# Fitting a helical minibinder to a HEAT repeat protein

A surface that mixes aromatic rings, small nonpolar side chains and charged groups poses an awkward chemical problem. A binder has to follow its uneven shape while paying for every polar group it takes out of water. The site studied here was such a surface, a mostly helical patch on a HEAT repeat domain-containing protein from Streptomyces mirabilis.

The target sequence, which may be one domain of that protein, was: MAGGRCVNSAGVKGSCQPYADSRVRVWAVFGLRYGVDAGRRDALATVLACTRDEAAEVRRGACAALVSAPADSEVSDALAACLTDETEDVRVTAAVQLALRDDPRGDEILAALEAGDDEGPYFGQLYDVGRHRRKTDTAAPR

The starting design, a minibinder of 72 residues, was: SDEDEEALQFQQFELIRKYAASVSDIIQLAAAIVEVQDEYADESIEKQLEILEEMFEEVVKKNAEEEAAEQQ

Here is the predicted structure of the unmutated complex.
């Protein structure tokens, strides 16, 4: 595969997109989740950029890495853009992450999965959404 | 097996957490994980993790030496 022509400047911190090997970018996204959890803005910016990566596994991982992101509309909008992704895993992960943020834009995708196979590959993610929704339905106010 | 792979991934992830001081470090450590997967696939999981941790230590050491040299 032809190498990328992206020139990495010495000051490009937090960017994993210049790496040609998508496996490196996937591992970087997994590690960057902890930076997002810690409130590091460069980690968040990098993960948000990775939602538009060429590789579907990177895009899926980036959507998952936003689980603890503090930003609301910028994060929700990036996730919503992934609802029309060519890859089912990306669409489902984005829909799950939106539901966990009480954003209904992915609900049609989730409803279609719920109507299908109970033991499908997305059972755990749907369980997480159900658990989240039960918490918001209890006596505790939002 | 799938369970062994998940356990390995968890340990690799924990090593990133142990050594990374910055977002840039995370990316370099991610590259090291892939290198070990490619170069040491025939070694046991325990050996791969030992090699990986040694590589992580070297990255941190070199970064510290470069920073110290810049202060000289």

All structures and outcomes here were computed, so better and worse refer to predictions about the interface and not to measured affinities.

In the starting model, the binder's first helix laid Q9 and Q12 against target W27, F13 against target F30 and Y34, and R17 against target Y34. Its second helix presented a nonpolar stripe of V23, I26, I27, A30, A31, I33 and V34, followed by a salt bridge from D38 to target R23. Each round applied one or more edits to the template, meaning the best design so far, and was judged against it.

## The contact face of the second helix

Round 1 combined F13W, A30M and Q37D, and the design ranked far worse. No reliable bound arrangement was predicted, so there were no new contacts to inspect. In the template, binder A30 sat among target V24, W27 and A28, F13 met target F30 and Y34, and Q37 only grazed target R23 and W27. Methionine may have needed more room than the alanine site offered, but the larger ring or the added charge could also have contributed.

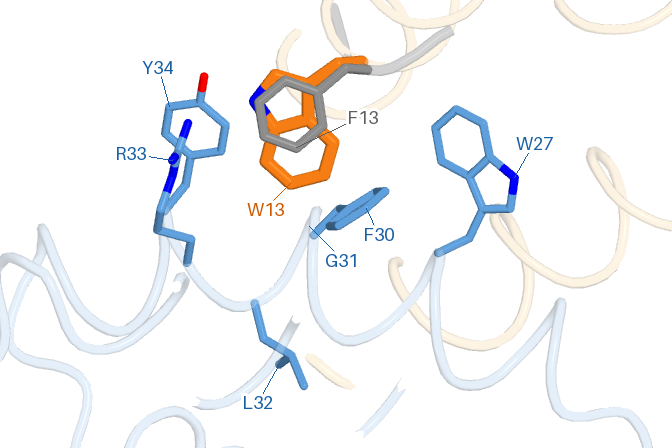
Binder edit F13W, with the variant laid onto the template's pose, showing the old side chain in gray, the new one in orange and target residues including W27, F30 and Y34 in blue. Here and below, any dashes link polar atoms that lie close in one sampled model; the text goes by what most predictions agree on, which may be fewer bonds.

In round 2, V34Q alone brought a large predicted loss. Both side chains lay against target R23 and V24, so the partners did not explain the difference. Chemistry offered a likely reason: glutamine put an amide where valine had offered only hydrocarbon, and shielding an amide from water is costly unless it finds a hydrogen bond in return.

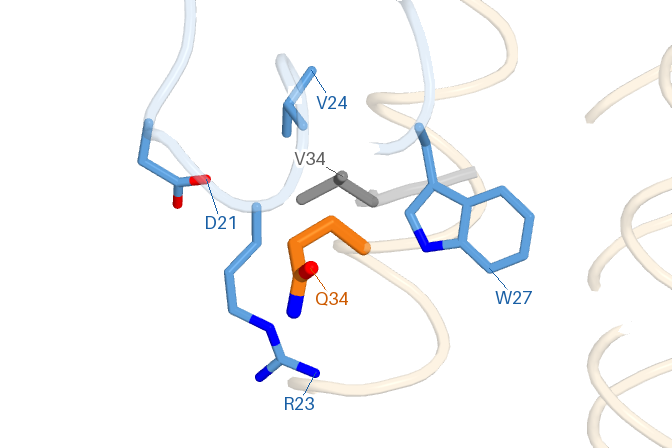
Binder edit V34Q beside target D21, R23, V24 and W27.

Round 3 tried I26V, which ranked better. Valine kept isoleucine's contacts with target A28, G31 and L32 while being one carbon smaller. Alanine and glycine let a neighboring helix approach closely, so the shorter side chain may have fitted this spot more comfortably. I26V was carried forward in the new template.

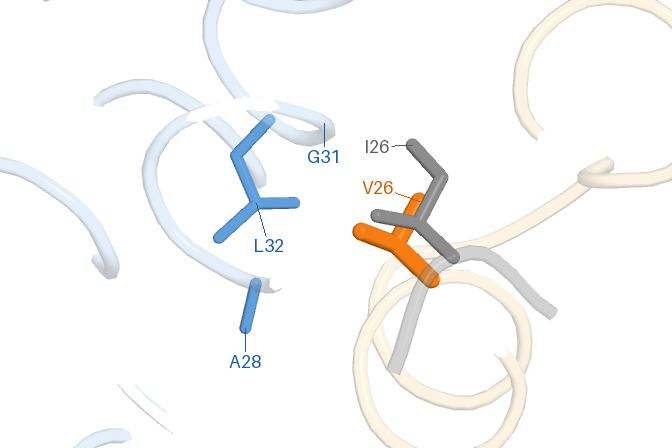
Binder edit I26V facing target A28, G31 and L32.

Round 4 made the same substitution next door, I27V, and predicted binding was about unchanged. Either residue touched target Y19, suggesting that isoleucine's extra carbon added little there. The template kept I27.

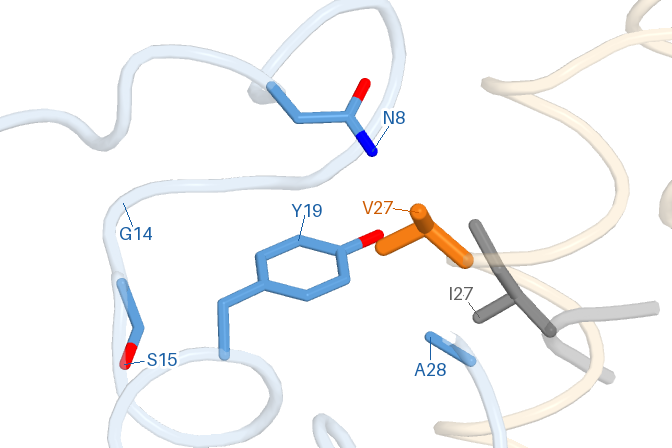
Binder edit I27V with target S15, Y19 and A28 among the surrounding residues.

With I33Q and D38A in round 5, predicted binding was weaker. Binder Q33 still rested on target W27, but A38 gave up the salt bridge to target R23, along with an unfavorable closeness to the negative charge of target D21. Elsewhere, binder Q12 gained a hydrogen bond to the backbone of target W27, and binder Q37 both hydrogen-bonded to that tryptophan and leaned on it. Binder F13 lost target F30, and binder R17 lost target Y34. The new hydrogen bonds apparently did not repay the losses, though neither edit could be blamed alone. Both were dropped.

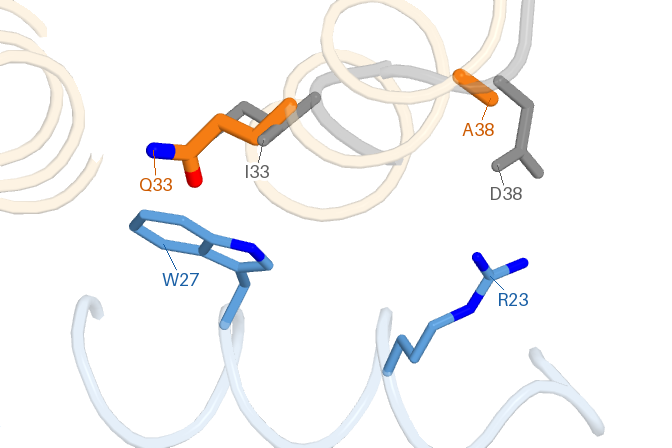
Binder edits I33Q and D38A near target R23 and W27.

## Both helices and the target's aromatic residues

Round 6 paired F13K with I27F and produced a predicted gain. Where binder I27 had reached only target Y19, the phenylalanine also met target A28, L32 and T46. Binder K13 touched target W27 and F30, as F13 had in the template, plausibly through the hydrocarbon part of its side chain.

The binder also shifted, bringing its I16 onto target F30 and its A20 onto target Y34, while its V23 left target L32 and D42. The wider reach of the new ring was an attractive explanation, but neither edit was tested alone. Both entered the template.

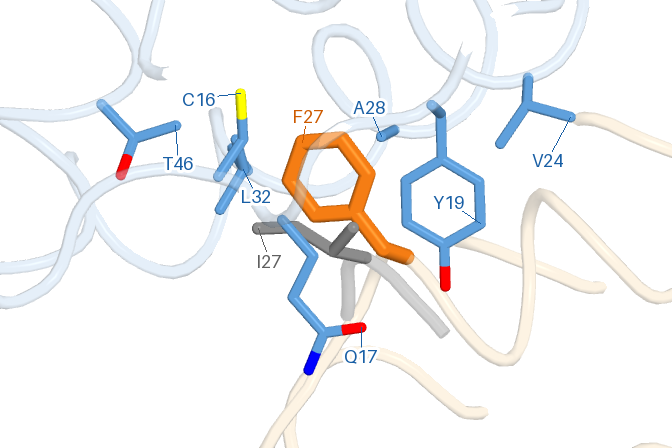
Binder edit I27F among target residues including Y19, A28, L32 and T46.

Round 7 introduced Q9W, D25L and A30I, and predicted binding was far weaker. The model could not place this variant with confidence. Beforehand, binder Q9 had leaned on target W27, D25 had lacked a steady partner, and A30 had nestled against target V24, W27 and A28. As in round 1, a bulkier replacement for that alanine was a suspect, with the accompanying edits clouding the case. None was kept.

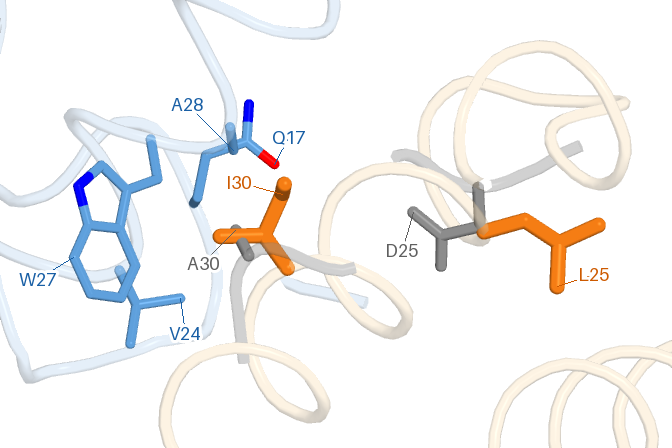
Binder edits A30I and D25L with target Q17, V24, W27 and A28.

Q12M, in round 8, left the ranking essentially level. Methionine took over glutamine's contact with target W27, while binder I16 lost that same ring and binder A20 lost target Y34. Any benefit from a less polar side chain may have been offset by those losses, and the template retained Q12.

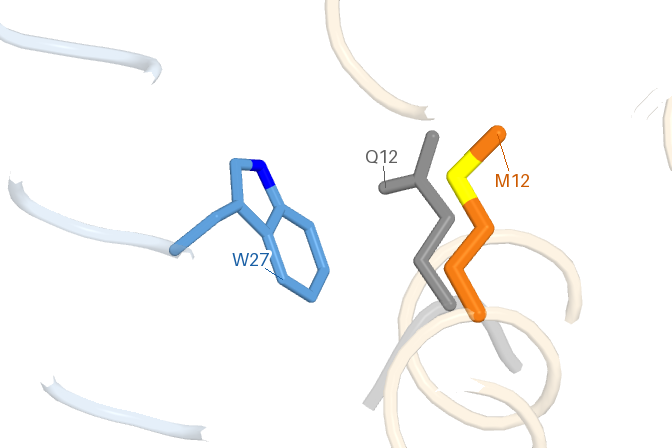
Binder edit Q12M against target W27.

Round 9 brought together I16V, R17N and F27Q, for a large predicted loss. Binder V16 preserved the contacts with target W27 and F30, and N17 stayed on target Y34 and even added a hydrogen bond to it. Binder Q27, however, touched only target A28, abandoning target Y19, L32 and T46. Removing the ring's broad nonpolar contact seemed the likeliest cause, although the round did not isolate it. The template stood.

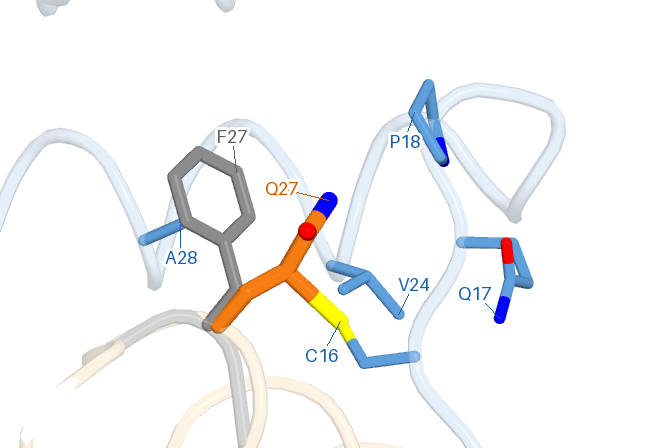
Binder edit F27Q, with the old binder laid onto the new pose, near target C16, Q17, P18, V24 and A28.

In round 10, K13L and F27W gave neither a clear predicted gain nor a loss. The leucine added target Y34 to the lysine's partners. The binder's new tryptophan kept target Y19, A28 and T46 and exchanged target L32 for P18 and R25. Binder V23 regained target L32 and D42, but binder I16 and A20 lost target F30 and Y34, respectively. A larger ring thus appeared to be tolerated, with contacts redistributed to no net advantage, and neither edit was adopted.

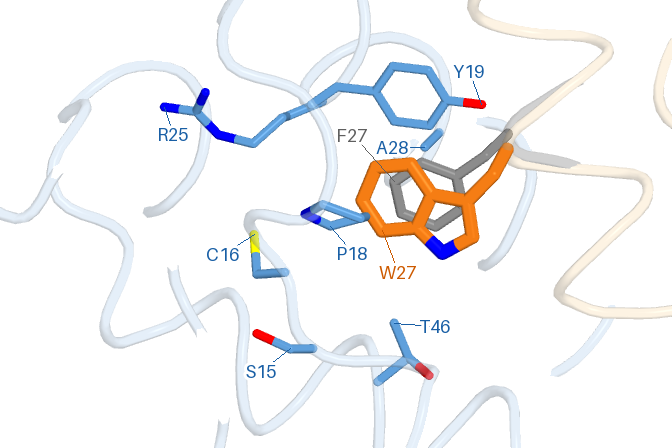
Binder edit F27W beside target residues including P18, Y19, R25, A28 and T46.

## The surface around target V24

Round 11 repeated V34Q on the current template, where it ranked far worse. Glutamine again kept valine's partners, target R23 and V24. The backbone of binder A21 gained a hydrogen bond to target R40, while binder I16 came off target F30 and binder A20 came off target Y34. The same result in two backgrounds strengthened the inference that this position preferred a nonpolar side chain, and V34 stayed.

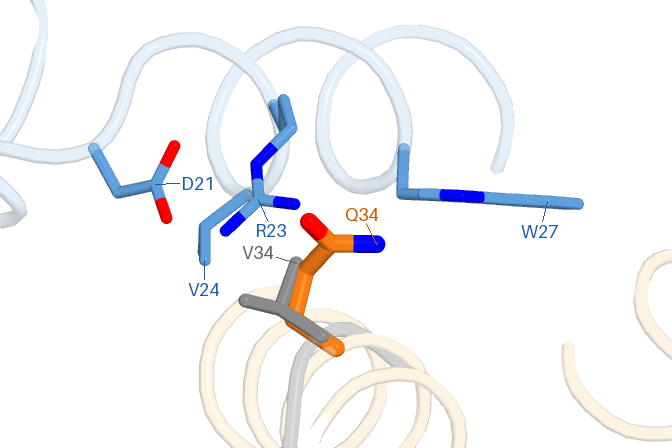
Binder edit V34Q with target D21, R23, V24 and W27 around it.

Round 12 tested A30D by itself, and predicted binding became far weaker. Alanine's methyl group had fitted against target V24, W27 and A28, whereas the aspartate variant had no dependable placement. Pushing a larger, charged group into that nonpolar space probably carried both a steric cost and the cost of stripping away its water. The edit was discarded.

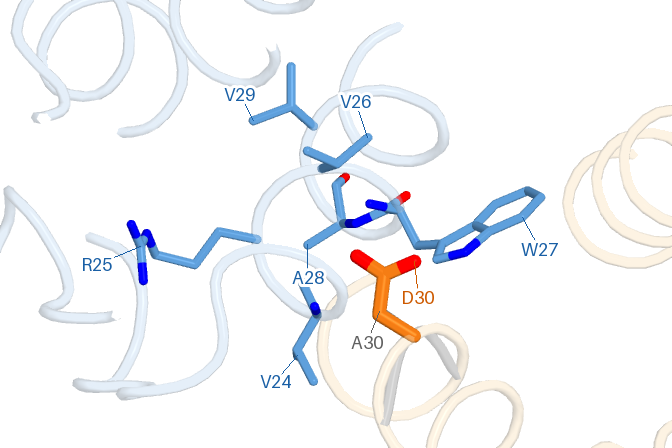
Binder edit A30D, with the variant laid onto the template's pose, near target residues including V24, W27 and A28.

A30N followed in round 13 and also ranked far worse. Asparagine touched target W27 and A28 but lost target V24, and the binder moved. Its V23 picked up target L32, D42 and T46, while its K13 lost target F30 and its I16 lost target W27 and F30. Because asparagine is neutral, charge alone could not account for the trouble at this position, leaving size or polarity as likely causes. The template was unchanged.

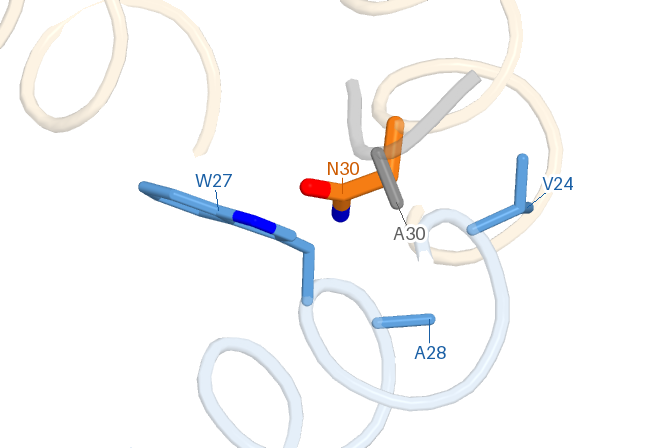
Binder edit A30N facing target V24, W27 and A28.

Round 14 combined A30L and Q37D, and the result was another large predicted loss. No trustworthy complex emerged to replace one in which binder A30 met target V24, W27 and A28 and binder Q37 brushed target R23 and W27. Leucine is nonpolar, so the result was consistent with a simple lack of room, though the aspartate could not be cleared of blame. Both edits were set aside.

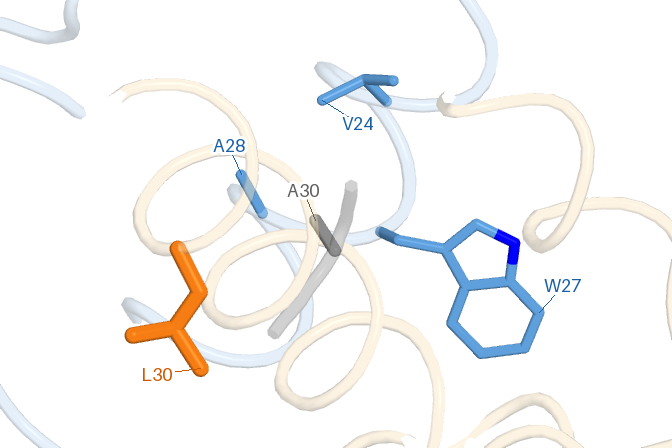
Binder edit A30L, with the variant laid onto the template's pose, beside target V24, W27 and A28.

With K13Q, V26P and A30S, round 15 ranked far worse than the template. Binder Q13 kept target W27 and F30, and S30 kept alanine's partners while adding a hydrogen bond to the backbone of target V24. Binder P26 held target L32 but lost target A28 and G31, and binder F27 slipped off target T46. Proline lacks the backbone hydrogen that a helix uses for bonding and may have distorted this stretch, but the serine could have been costly too. Nothing was carried forward.

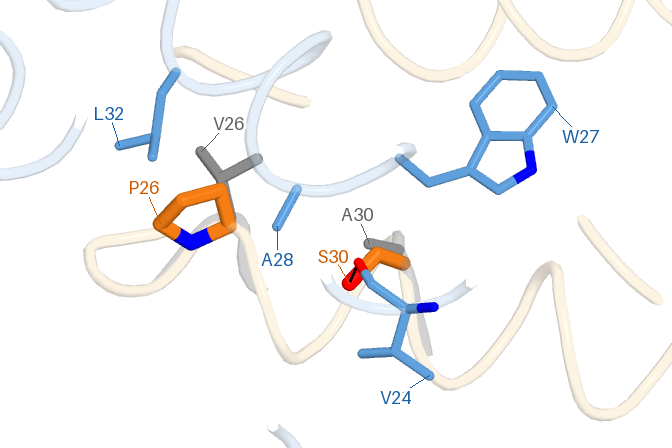
Binder edits A30S and V26P, with the old binder laid onto the new pose, near target V24, W27, A28 and L32.

Round 16 made A31E and V34I, and predicted binding held about steady. Glutamate touched target Y19 as alanine had, and isoleucine added target W27 to valine's contacts with target R23 and V24. Binder position 31 therefore seemed more accommodating than position 30, although opposing effects of the two edits might have cancelled. The template remained as it was.

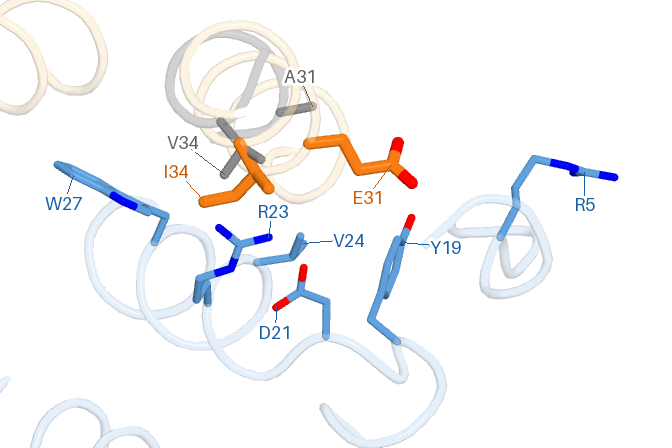
Binder edits V34I and A31E with target residues including Y19, R23, V24 and W27.

## The surface around target W27

Round 17 introduced Q12V, R17L and V34F, and predicted binding was stronger. Binder F34 retained target R23 and V24 and also reached target W27. Binder V12 touched target F30 as well as W27, whereas L17 only skimmed target Y34, on which the arginine had rested.

The binder settled into a different position, with its E5 and L8 now on target W27 and its Q9 on target F30. In exchange, its K13 left both of those rings and its I16 left target W27. The gain may have come from enclosing the tryptophan between the new phenylalanine and earlier turns of the first helix, but no single edit could take the credit. All three joined the template.

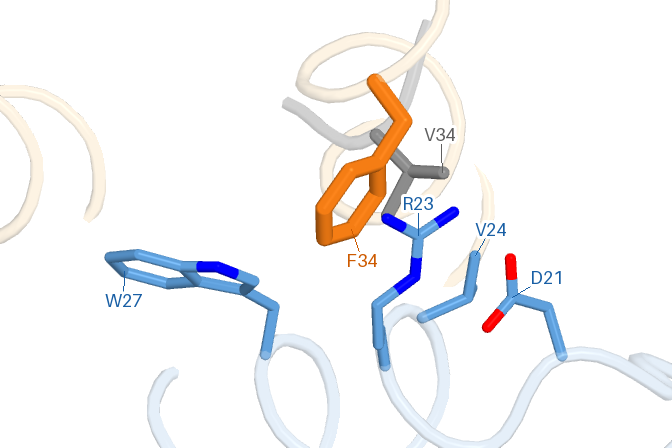
Binder edit V34F beside target D21, R23, V24 and W27.

In round 18, E5A caused a large predicted loss. Glutamate had lain against target W27, and alanine made no lasting contact with the target. No salt bridge was modelled for this glutamate, so its value may have been its reach to the ring, though an effect of charge could not be excluded. The template kept E5.

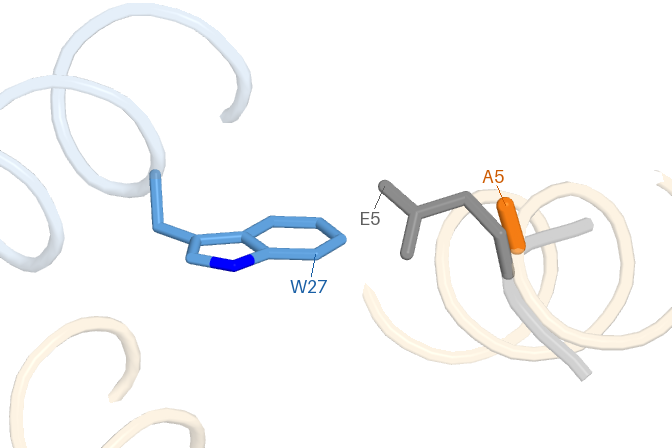
Binder edit E5A near target W27.

Round 19 tried A30S alone, which ranked far worse. Alanine had still been seated against target V24, W27 and A28, but the serine variant yielded no convincing bound structure. Serine adds only a hydroxyl group, so the site appeared intolerant of even a small increase in size and polarity. The edit was not kept.

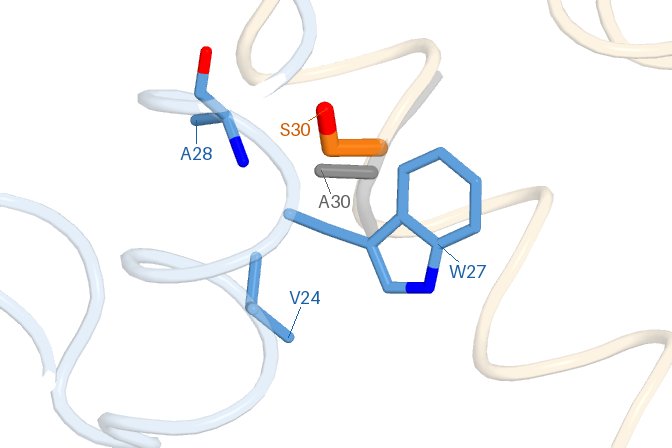
Binder edit A30S against target V24, W27 and A28.

## The interface as a whole

The best design was the template from round 17, carrying Q12V, F13K, R17L, I26V, I27F and V34F. It ranked far better than the starting design, and its interface was predicted with confidence.

Its sequence was: SDEDEEALQFQVKELILKYAASVSDVFQLAAAIFEVQDEYADESIEKQLEILEEMFEEVVKKNAEEEAAEQQ

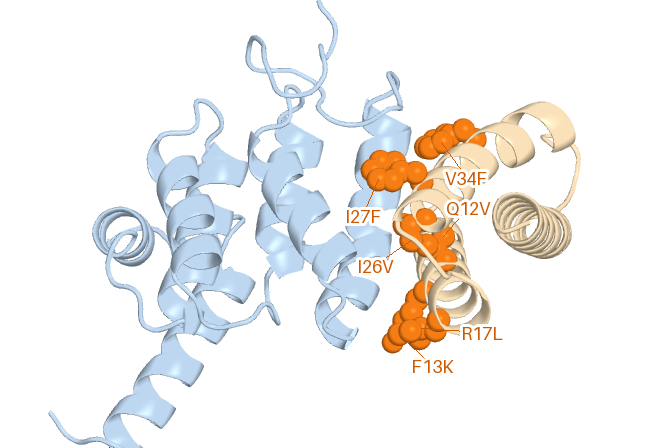
The whole final complex, with the target in pale blue, the binder in pale orange and side chains that differ from the start as orange spheres.

The predictions favored a second helix with small nonpolar residues at the center of its contact face and larger ones to either side. Binder position 30 called for alanine against target V24, W27 and A28. Aspartate, asparagine and serine each caused a large predicted loss alone, as did every combination containing a bulky nonpolar replacement. At binder position 26, valine outranked isoleucine over target A28, G31 and L32. Phenylalanine suited binder position 27, against target Y19, R25, A28 and T46, and position 34, against target R23, V24 and W27, although both rings arrived alongside other edits.

The favored design also surrounded target W27, using binder E5, L8, Q9 and V12 from one helix and A30, I33 and F34 from the other. Around this core, binder K13 met target Y34, binder V23 met target L32, D42 and T46, and the backbone of binder A21 hydrogen-bonded to target R40.

On the binder, the predictions argued against replacing A30, trimming E5 to alanine or putting glutamine at position 34. With less certainty, they also disfavored glutamine at position 27, proline at position 26, and I33Q together with D38A. Added hydrogen bonds did not rescue the polar variants that made them, and what the predictions favored at this target was closely fitted nonpolar contact, with each side chain sized to its place.